A tryptophan on one helix of the Pseudomonas ATP-dependent Clp protease proteolytic subunit marks the site studied here, which stretches across neighbouring helices to a strand. A 63-residue minibinder meets this target with two helices and an extended C-terminal segment.

Target sequence: MDFEIAREISPETVGPIIAALNESDDNGEIRVVLRHNNGGQVPSAFALILAIINTKAKVEILMDRHIMSAAAFIWVWFAIRKQDNVLALHPSEPAVVMYHRPRHTNLESGEHYLFRDDLEEGHPLRDHLAVGERVFDTLFEELIQALGYSDEMEYLTHDGAQYRHNLSHMRAAYYQNRDCVLTF

Starting binder: MIFDMSGLSPGQKSFVKALFPMLGIDYDDDDDDDEVEVSEPAARFFASFFFGEVVDPNYRFDM

This is the structural model for those sequences.
Amino acid sequence: MDFEIAREISPETVGPIIAALNESDDNGEIRVVLRHNNGGQVPSAFALILAIINTKAKVEILMDRHIMSAAAFIWVWFAIRKQDNVLALHPSEPAVVMYHRPRHTNLESGEHYLFRDDLEEGHPLRDHLAVGERVFDTLFEELIQALGYSDEMEYLTHDGAQYRHNLSHMRAAYYQNRDCVLTF
Amino acid sequence: MIFDMSGLSPGQKSFVKALFPMLGIDYDDDDDDDEVEVSEPAARFFASFFFGEVVDPNYRFDM
């Protein structure tokens, strides 16, 4: 059974996949394609991860061209946290992952994001973000170690654009609450 | 604080236990105990995720 997420990671986009994962027995085969995906809601990403952890089905999680943010987090989780019935796959051509810390979006004002560093001490969301950051930071550090990045400057060409990165540049981008570009 | 995993499914426990080393929570997986000492912020984070506890209704947790 094949699913594609080409839109926001949300209850609407993950819900059908979670239902299929929960209904599957050990003969089930589920493929999830993250297609040019810019991410979305962290609780929806966690719910999908949890459903994949719990399923009896055989699962393949594929990225197509680029994945960002919550979509990157889903794929990276299973690329690092090995589980016998789950494979995180990428195409034979180079793929781009853009990874950053979680944030909160103010629903009323239309502001797009507040990171932990944007919040004053005592703000109710600050401690929540601090816990979330430790999860994402740990996975980030494990990922860059697994990929073997060094302080040597490297270049990636993808869709006619050239990206520069090394270990120091990637950490600076990530910890300054910017998109960190990773290659696969 | 004491976080009680006894109400979680086996898969939910597996997910939470995977988070423990990331969060600096000392837990012996060989122990059958469903209770674990965690920080107050970690306990509230788990409650918001597993039980739908809302930290602030004006904000959405995103990436």

Every structure and change in binding described here is computed, not measured in the lab. Each design adds mutations to the parent, the best binder so far.

Problem: Do Phe15→Leu and Met63→Gln impair binding to the target?

Solution: No, predicted binding improves, and this design becomes the parent. In the binder's first helix, Leu15 gives up the target's Ile49 but keeps its Phe46, Leu50, Ile53 and Trp77. The terminal Gln63 trades contact with target Val42 for a hydrogen bond to the backbone of target His100. Either mutation could account for the gain.

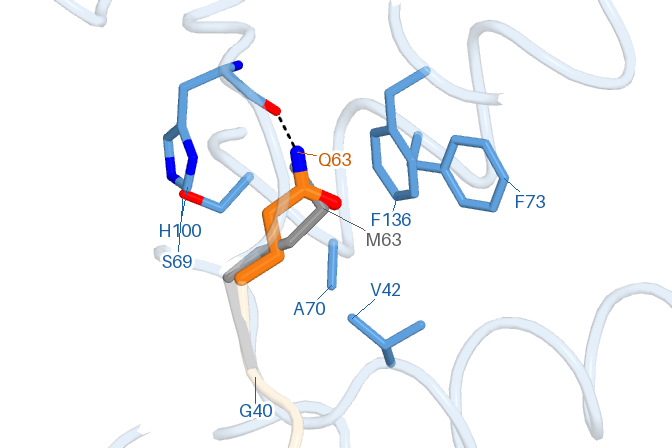
Met63→Gln, with the old side chain gray, the new one orange, and target residues including Val42, His100 and Phe136 blue. In every panel, a dashed line is a polar contact in that particular model; the text follows the consensus of the predictions, so the two can differ.

Problem: Before Asp56→Phe goes on an order sheet, does it hurt binding?

Solution: Yes, modelled binding suffers, so the parent stays. In the binder's loop, Asp56 touches target Leu125, while the ring also reaches target Pro124 and His128. The binder's Val55 loses Pro124 and Leu125, however, so the ring may just displace a useful neighbour.

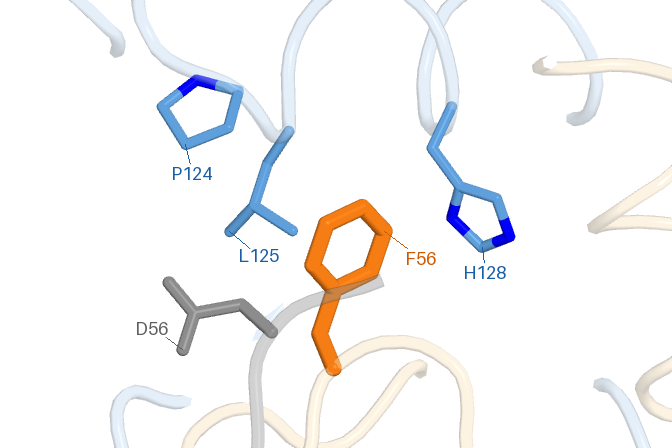
Asp56→Phe beside target Pro124, Leu125 and His128.

Problem: Is complex formation favoured or disfavoured by Asn58→Lys with Phe61→Met?

Solution: Disfavoured in the prediction, and neither is kept. The binder's Lys58 retains a backbone hydrogen bond to target Leu107 and adds contact with target Glu108. On the binder's strand, Met61 holds most of the ring's partners but loses target Pro43. A flexible chain may fill this space less well.

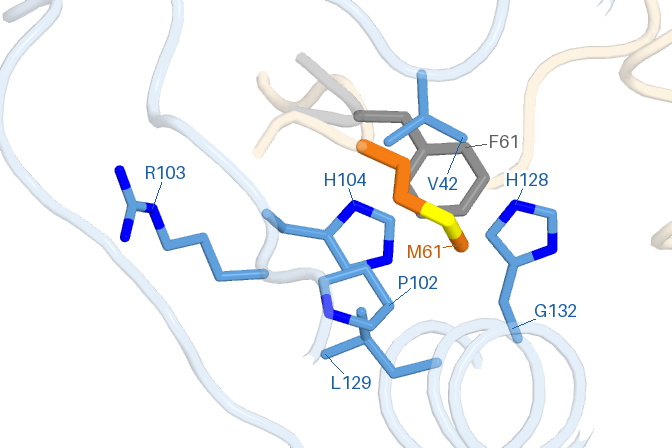
Phe61→Met among target Val42, Pro102, His104, His128 and Leu129.

Problem: Are Ser9→Asp and Asp56→Phe tolerated without loss of affinity?

Solution: No, predicted affinity drops sharply, and the parent stands. The binder's Phe56 again takes over contacts from its Val55. Its loop residue 9, previously without a steady partner, now grazes target Asn54. Since this design fares worse than Asp56→Phe alone, Asp9 seems to add a cost, which that faint contact does not explain.

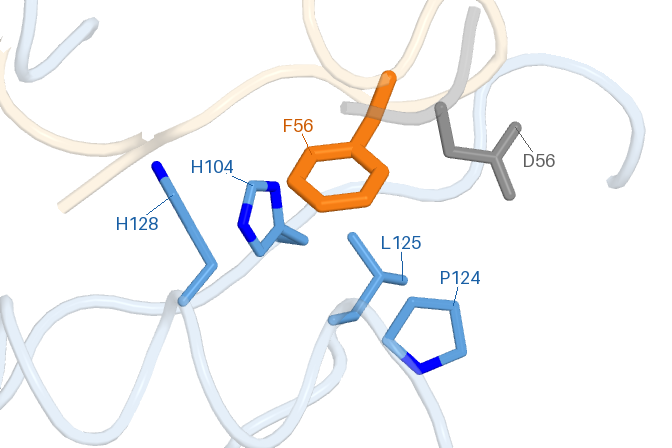
Asp56→Phe with target His104, Pro124, Leu125 and His128.

Problem: Do Pro21→Glu and Asn58→Lys affect how the binder binds?

Solution: They don't appear to: predicted binding is about level, and the parent is retained. In the first helix, Glu21 forms a salt bridge with target Arg81 where proline had no lasting contact, and Lys58 again meets target Glu108. Charge pairs often repay little more than the cost of shedding water. The result also hints that Phe61→Met caused the earlier loss alongside Lys58.

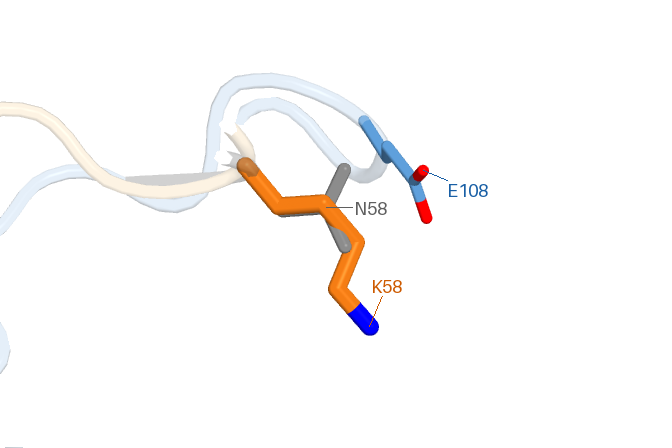
Asn58→Lys next to target Glu108.

Problem: After Leu19→Phe, does binding go down?

Solution: Yes, it is predicted to fall steeply, so leucine stays. Both side chains reach from the first helix to target Phe46, Trp77 and Val135. Elsewhere, binder Phe45 loses target Val135 and binder Phe50 loses target Leu50, suggesting that the bulkier ring disturbs the second helix's fit.

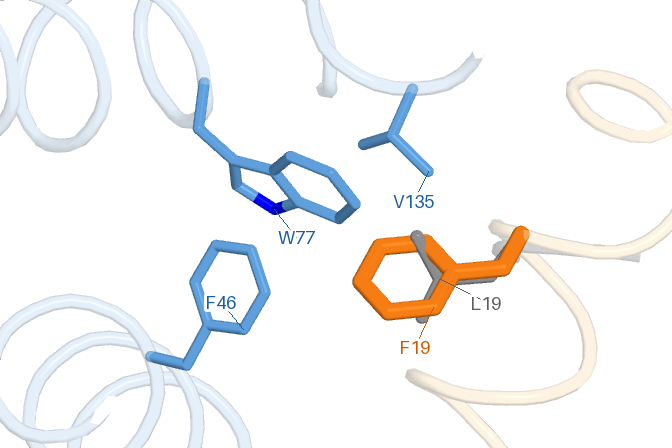
Leu19→Phe against target Phe46, Trp77 and Val135.

Problem: Do Leu15→Glu and Asn58→Met impair binding?

Solution: Yes, predicted binding is severely impaired, and both are dropped. The binder cannot be placed reliably, so its new contacts are unknown. The parent's Leu15 lies against target Phe46, Leu50, Ile53 and Trp77, where burying a charge is probably costly, though the loop mutation may contribute.

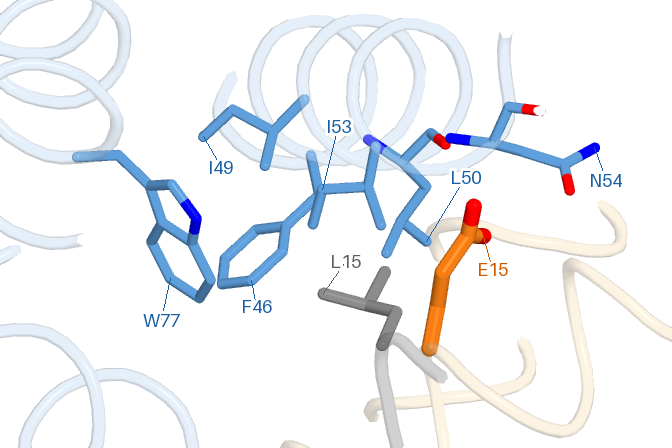
Leu15→Glu with target Phe46, Leu50, Ile53 and Trp77.

Problem: Would ordering the binder with Leu15→Met and Asp62→Gln hurt binding?

Solution: Yes, computed binding suffers greatly, and the parent remains. Binder Met15 gains target Ile49 but loses Trp77. On the binder's strand, Gln62 hydrogen-bonds to target Glu8 and Gly40, abandoning aspartate's backbone pairing with target Arg103 and its hydrogen bond to Thr105. Either the lost tryptophan contact or the loosened strand could be responsible.

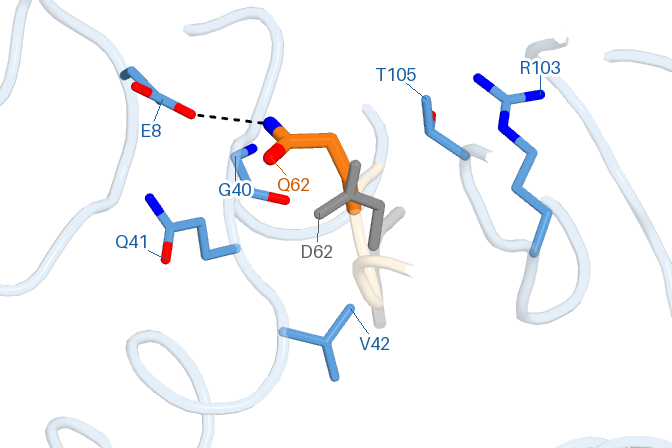
Asp62→Gln among target Glu8, Gly40, Arg103 and Thr105.

Problem: Do Gln12→Met and Asp62→His favour or disfavour the complex?

Solution: They strongly disfavour it in the model and are discarded. In the parent, Gln12 of the first helix rests on target Leu50, and Asp62 bonds to target Arg103 and Thr105. No trustworthy arrangement emerges for the new design. A second setback involving Asp62 suggests that it matters, but neither design changes it alone.

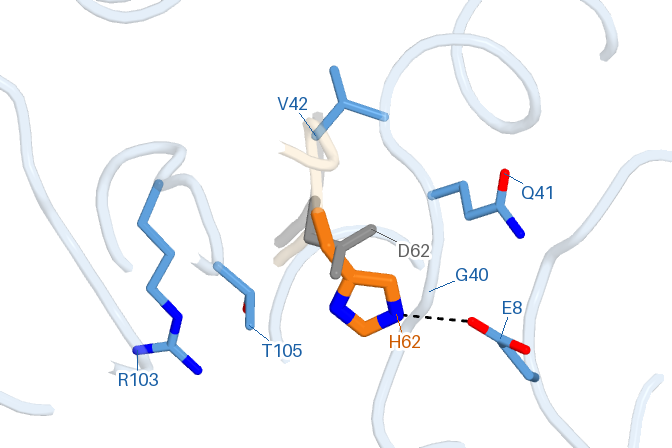
Asp62→His with target Glu8, Gln41, Arg103 and Thr105.

Problem: Is Phe49→Ile tolerated without loss of affinity?

Solution: Yes, and predicted affinity even improves, making this the new parent. In the second helix, Ile49 keeps target Phe46 and lets go of Pro43. Binder Ser48 gains a hydrogen bond to target His128, and binder Gln63 gains one to the backbone of target Ala70. The smaller side chain may let the binder settle more comfortably.

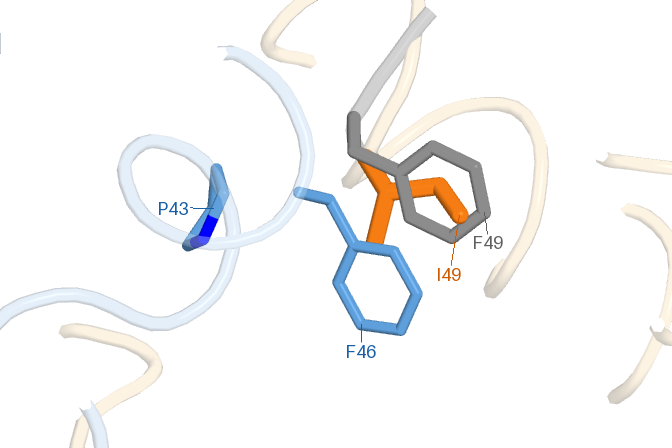
Phe49→Ile beside target Pro43 and Phe46.

Problem: Do Asp56→Tyr and Arg60→Gln affect binding?

Solution: They seem to: modelled binding weakens, and neither is carried forward. Binder Tyr56 spreads over target His123, Pro124 and Leu125, while binder Val55 loses Pro124. On the strand, Gln60 preserves the backbone bonds but forfeits arginine's salt bridge to target Glu8. Loop crowding and the missing charge are both plausible causes.

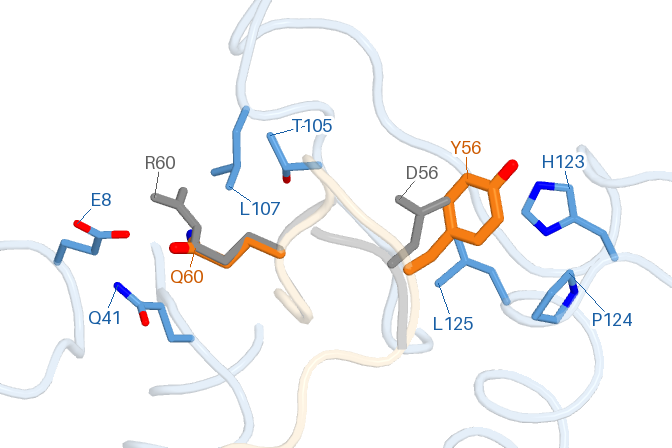
Arg60→Gln and Asp56→Tyr with target Glu8, Thr105, His123, Pro124 and Leu125.

Problem: After Gln12→Asp and Phe61→Met, does binding go down?

Solution: Yes, far down in the prediction, so the parent holds. Binder Asp12 exchanges contact with target Leu50 for a hydrogen bond to Asn54. Binder Met61 no longer nestles against target Pro43 or His104, though its backbone bonds to the latter. The new polar contacts apparently fail to replace the lost packing.

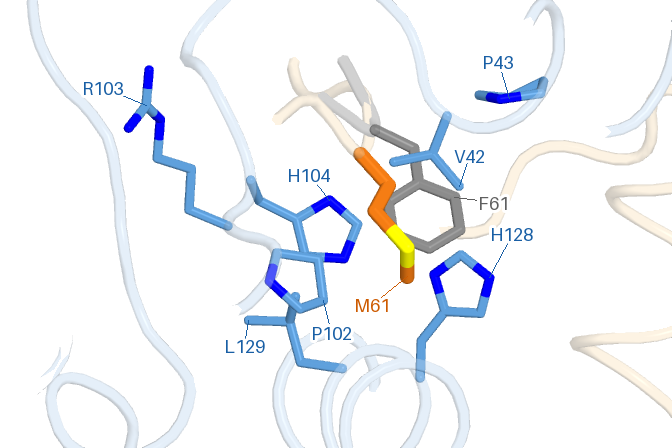
Phe61→Met near target Val42, Pro43, Pro102 and His104.

Problem: Do Tyr59→Trp and Phe61→Trp impair binding?

Solution: Yes, expected binding is heavily impaired, and both strand mutations are rejected. Trp59 reaches target Leu119 and His123 but lacks tyrosine's hydrogen bond to target Asn106. Trp61 gains target Gly132 while losing His128 and Leu129. Several contacts elsewhere also go, as though the larger rings shift the binder.

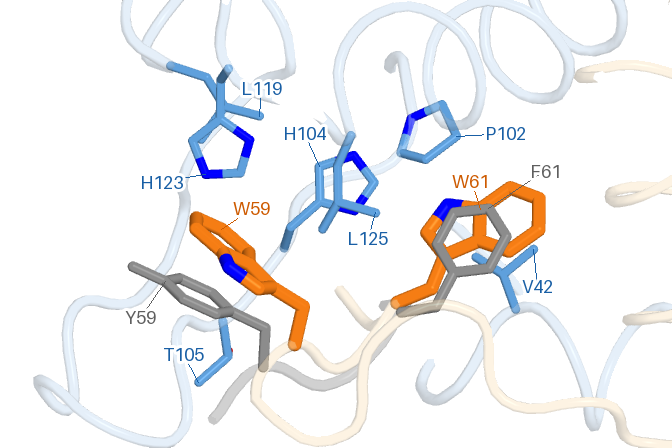
Phe61→Trp and Tyr59→Trp among target Val42, Pro102, His104, Leu119 and His123.

Problem: Before Ser14→Lys and Gln63→Met go on an order sheet, do they hurt binding?

Solution: No, they are predicted to help, and this design becomes the parent. In the first helix, Lys14 lies against target Ile53, which serine only brushes. The restored Met63 gives up bonds to the backbone of target Ala70 and His100 but regains Val42. Added nonpolar contact at either position could explain the gain.

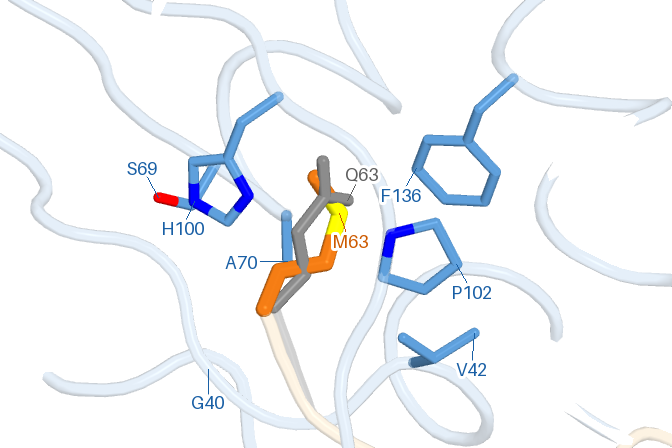
Gln63→Met among target Val42, Ala70, His100, Pro102 and Phe136.

Problem: Is complex formation favoured or disfavoured by Phe61→Met with Met63→Phe?

Solution: Disfavoured, by computation, so the parent is unchanged. Binder Met61 once more loses target Pro43. Binder Phe63 reaches target Phe73 but leaves His100. Every design with Met61 has fared worse, which casts suspicion on it, although the rigid terminal ring may share the blame.

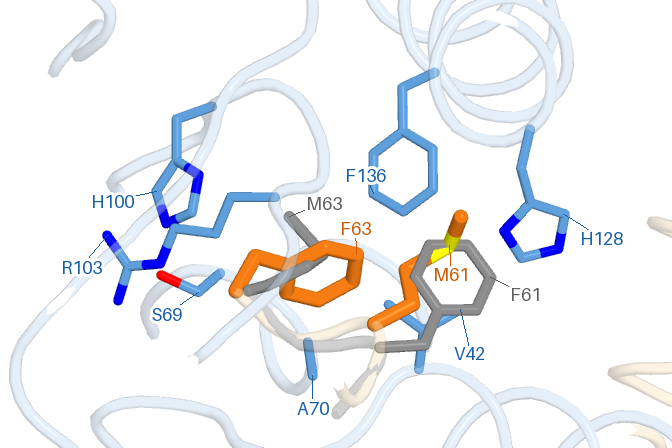
Met63→Phe and Phe61→Met with target Val42, Ala70, His100, His128 and Phe136.

Problem: Is Met22→His tolerated without loss of affinity?

Solution: No, much predicted affinity is lost, and methionine stays. From the first helix, Met22 covers target Trp77, Val135 and Thr138. Histidine keeps only Thr138 of these and hydrogen-bonds to target Arg81. This lone mutation suggests that covering the hydrophobic patch is worth more than a polar bond beside it.

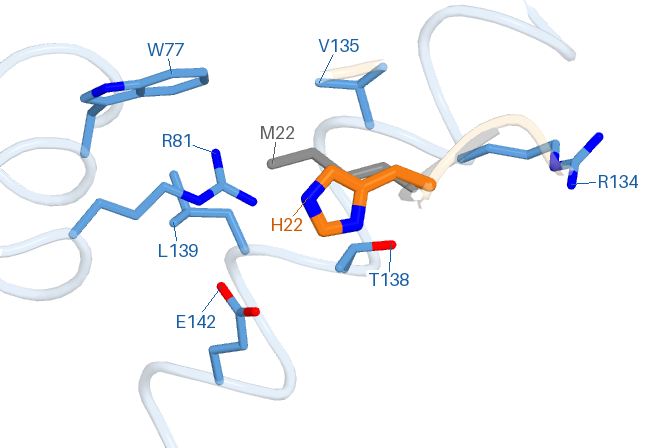
Met22→His beside target Trp77, Arg81, Val135 and Thr138.

Problem: Do Ser48→Val and Phe61→Thr affect how the binder binds?

Solution: They seem to: predicted binding weakens, and the parent is kept. In the second helix, Val48 touches target His128 but cannot make serine's hydrogen bond. Binder Thr61 bonds to target His104 yet loses Pro43, Pro102, His128 and Leu129, probably leaving the ring's space underfilled. The two effects cannot be separated.

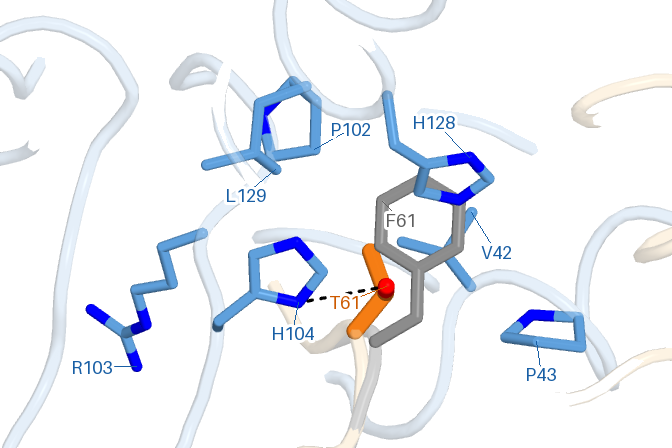
Phe61→Thr with target Val42, Pro43, Pro102, His104, His128 and Leu129.

Problem: After Lys14→Trp and Phe50→Leu, does binding go down?

Solution: No, modelled binding stays about level, and the parent keeps its place. Binder Trp14 rests on target Ile53 as lysine does. In the second helix, Phe50 only skims the target's Leu50, and its replacement has no stable partner, so little seems to be at stake.

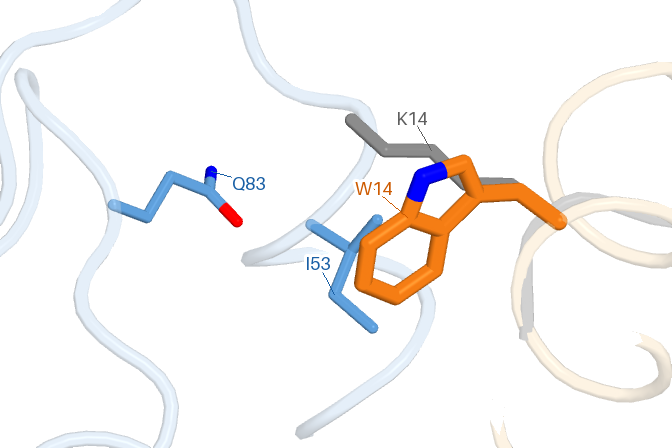
Lys14→Trp near target Ile53 and Gln83.

The best design overall carries Ser14→Lys, Phe15→Leu and Phe49→Ile, with position 63 back to methionine. Its predicted binding is far better than the starting binder's, and its interface is modelled with confidence.

Final binder: MIFDMSGLSPGQKKLVKALFPMLGIDYDDDDDDDEVEVSEPAARFFASIFFGEVVDPNYRFDM

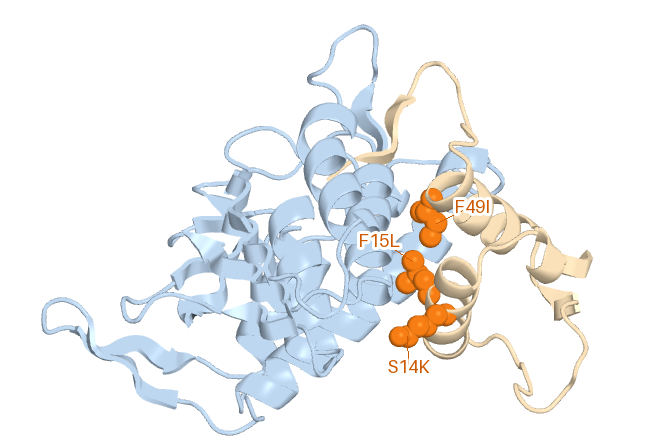
The whole final complex, with the target pale blue, the binder pale orange, and side chains that differ from the start as orange spheres.

What, then, does this target want? Around its Phe46, Trp77 and Val135, the predictions favour medium-sized nonpolar side chains: the binder's Leu15, Leu19, Met22 and Ile49, alongside Phe45, which is never varied. Single mutations give the firmest evidence, preferring leucine at 19 and isoleucine at 49 to phenylalanine, and methionine at 22 to histidine. At binder position 14, either lysine or tryptophan appears to serve against target Ile53.

Along the target's strand, the predictions favour intact backbone pairing, with the binder's Tyr59, Arg60, Phe61 and Asp62 in place and Met63 tucked between target Val42 and Phe136. These preferences come from paired mutations and are less certain, although every design that replaces Phe61 fares worse. The predictions also argue against aromatic residues at binder position 56, aspartate at 9, probably a charge at 15, and new hydrogen bonds bought by uncovering the target's hydrophobic surface.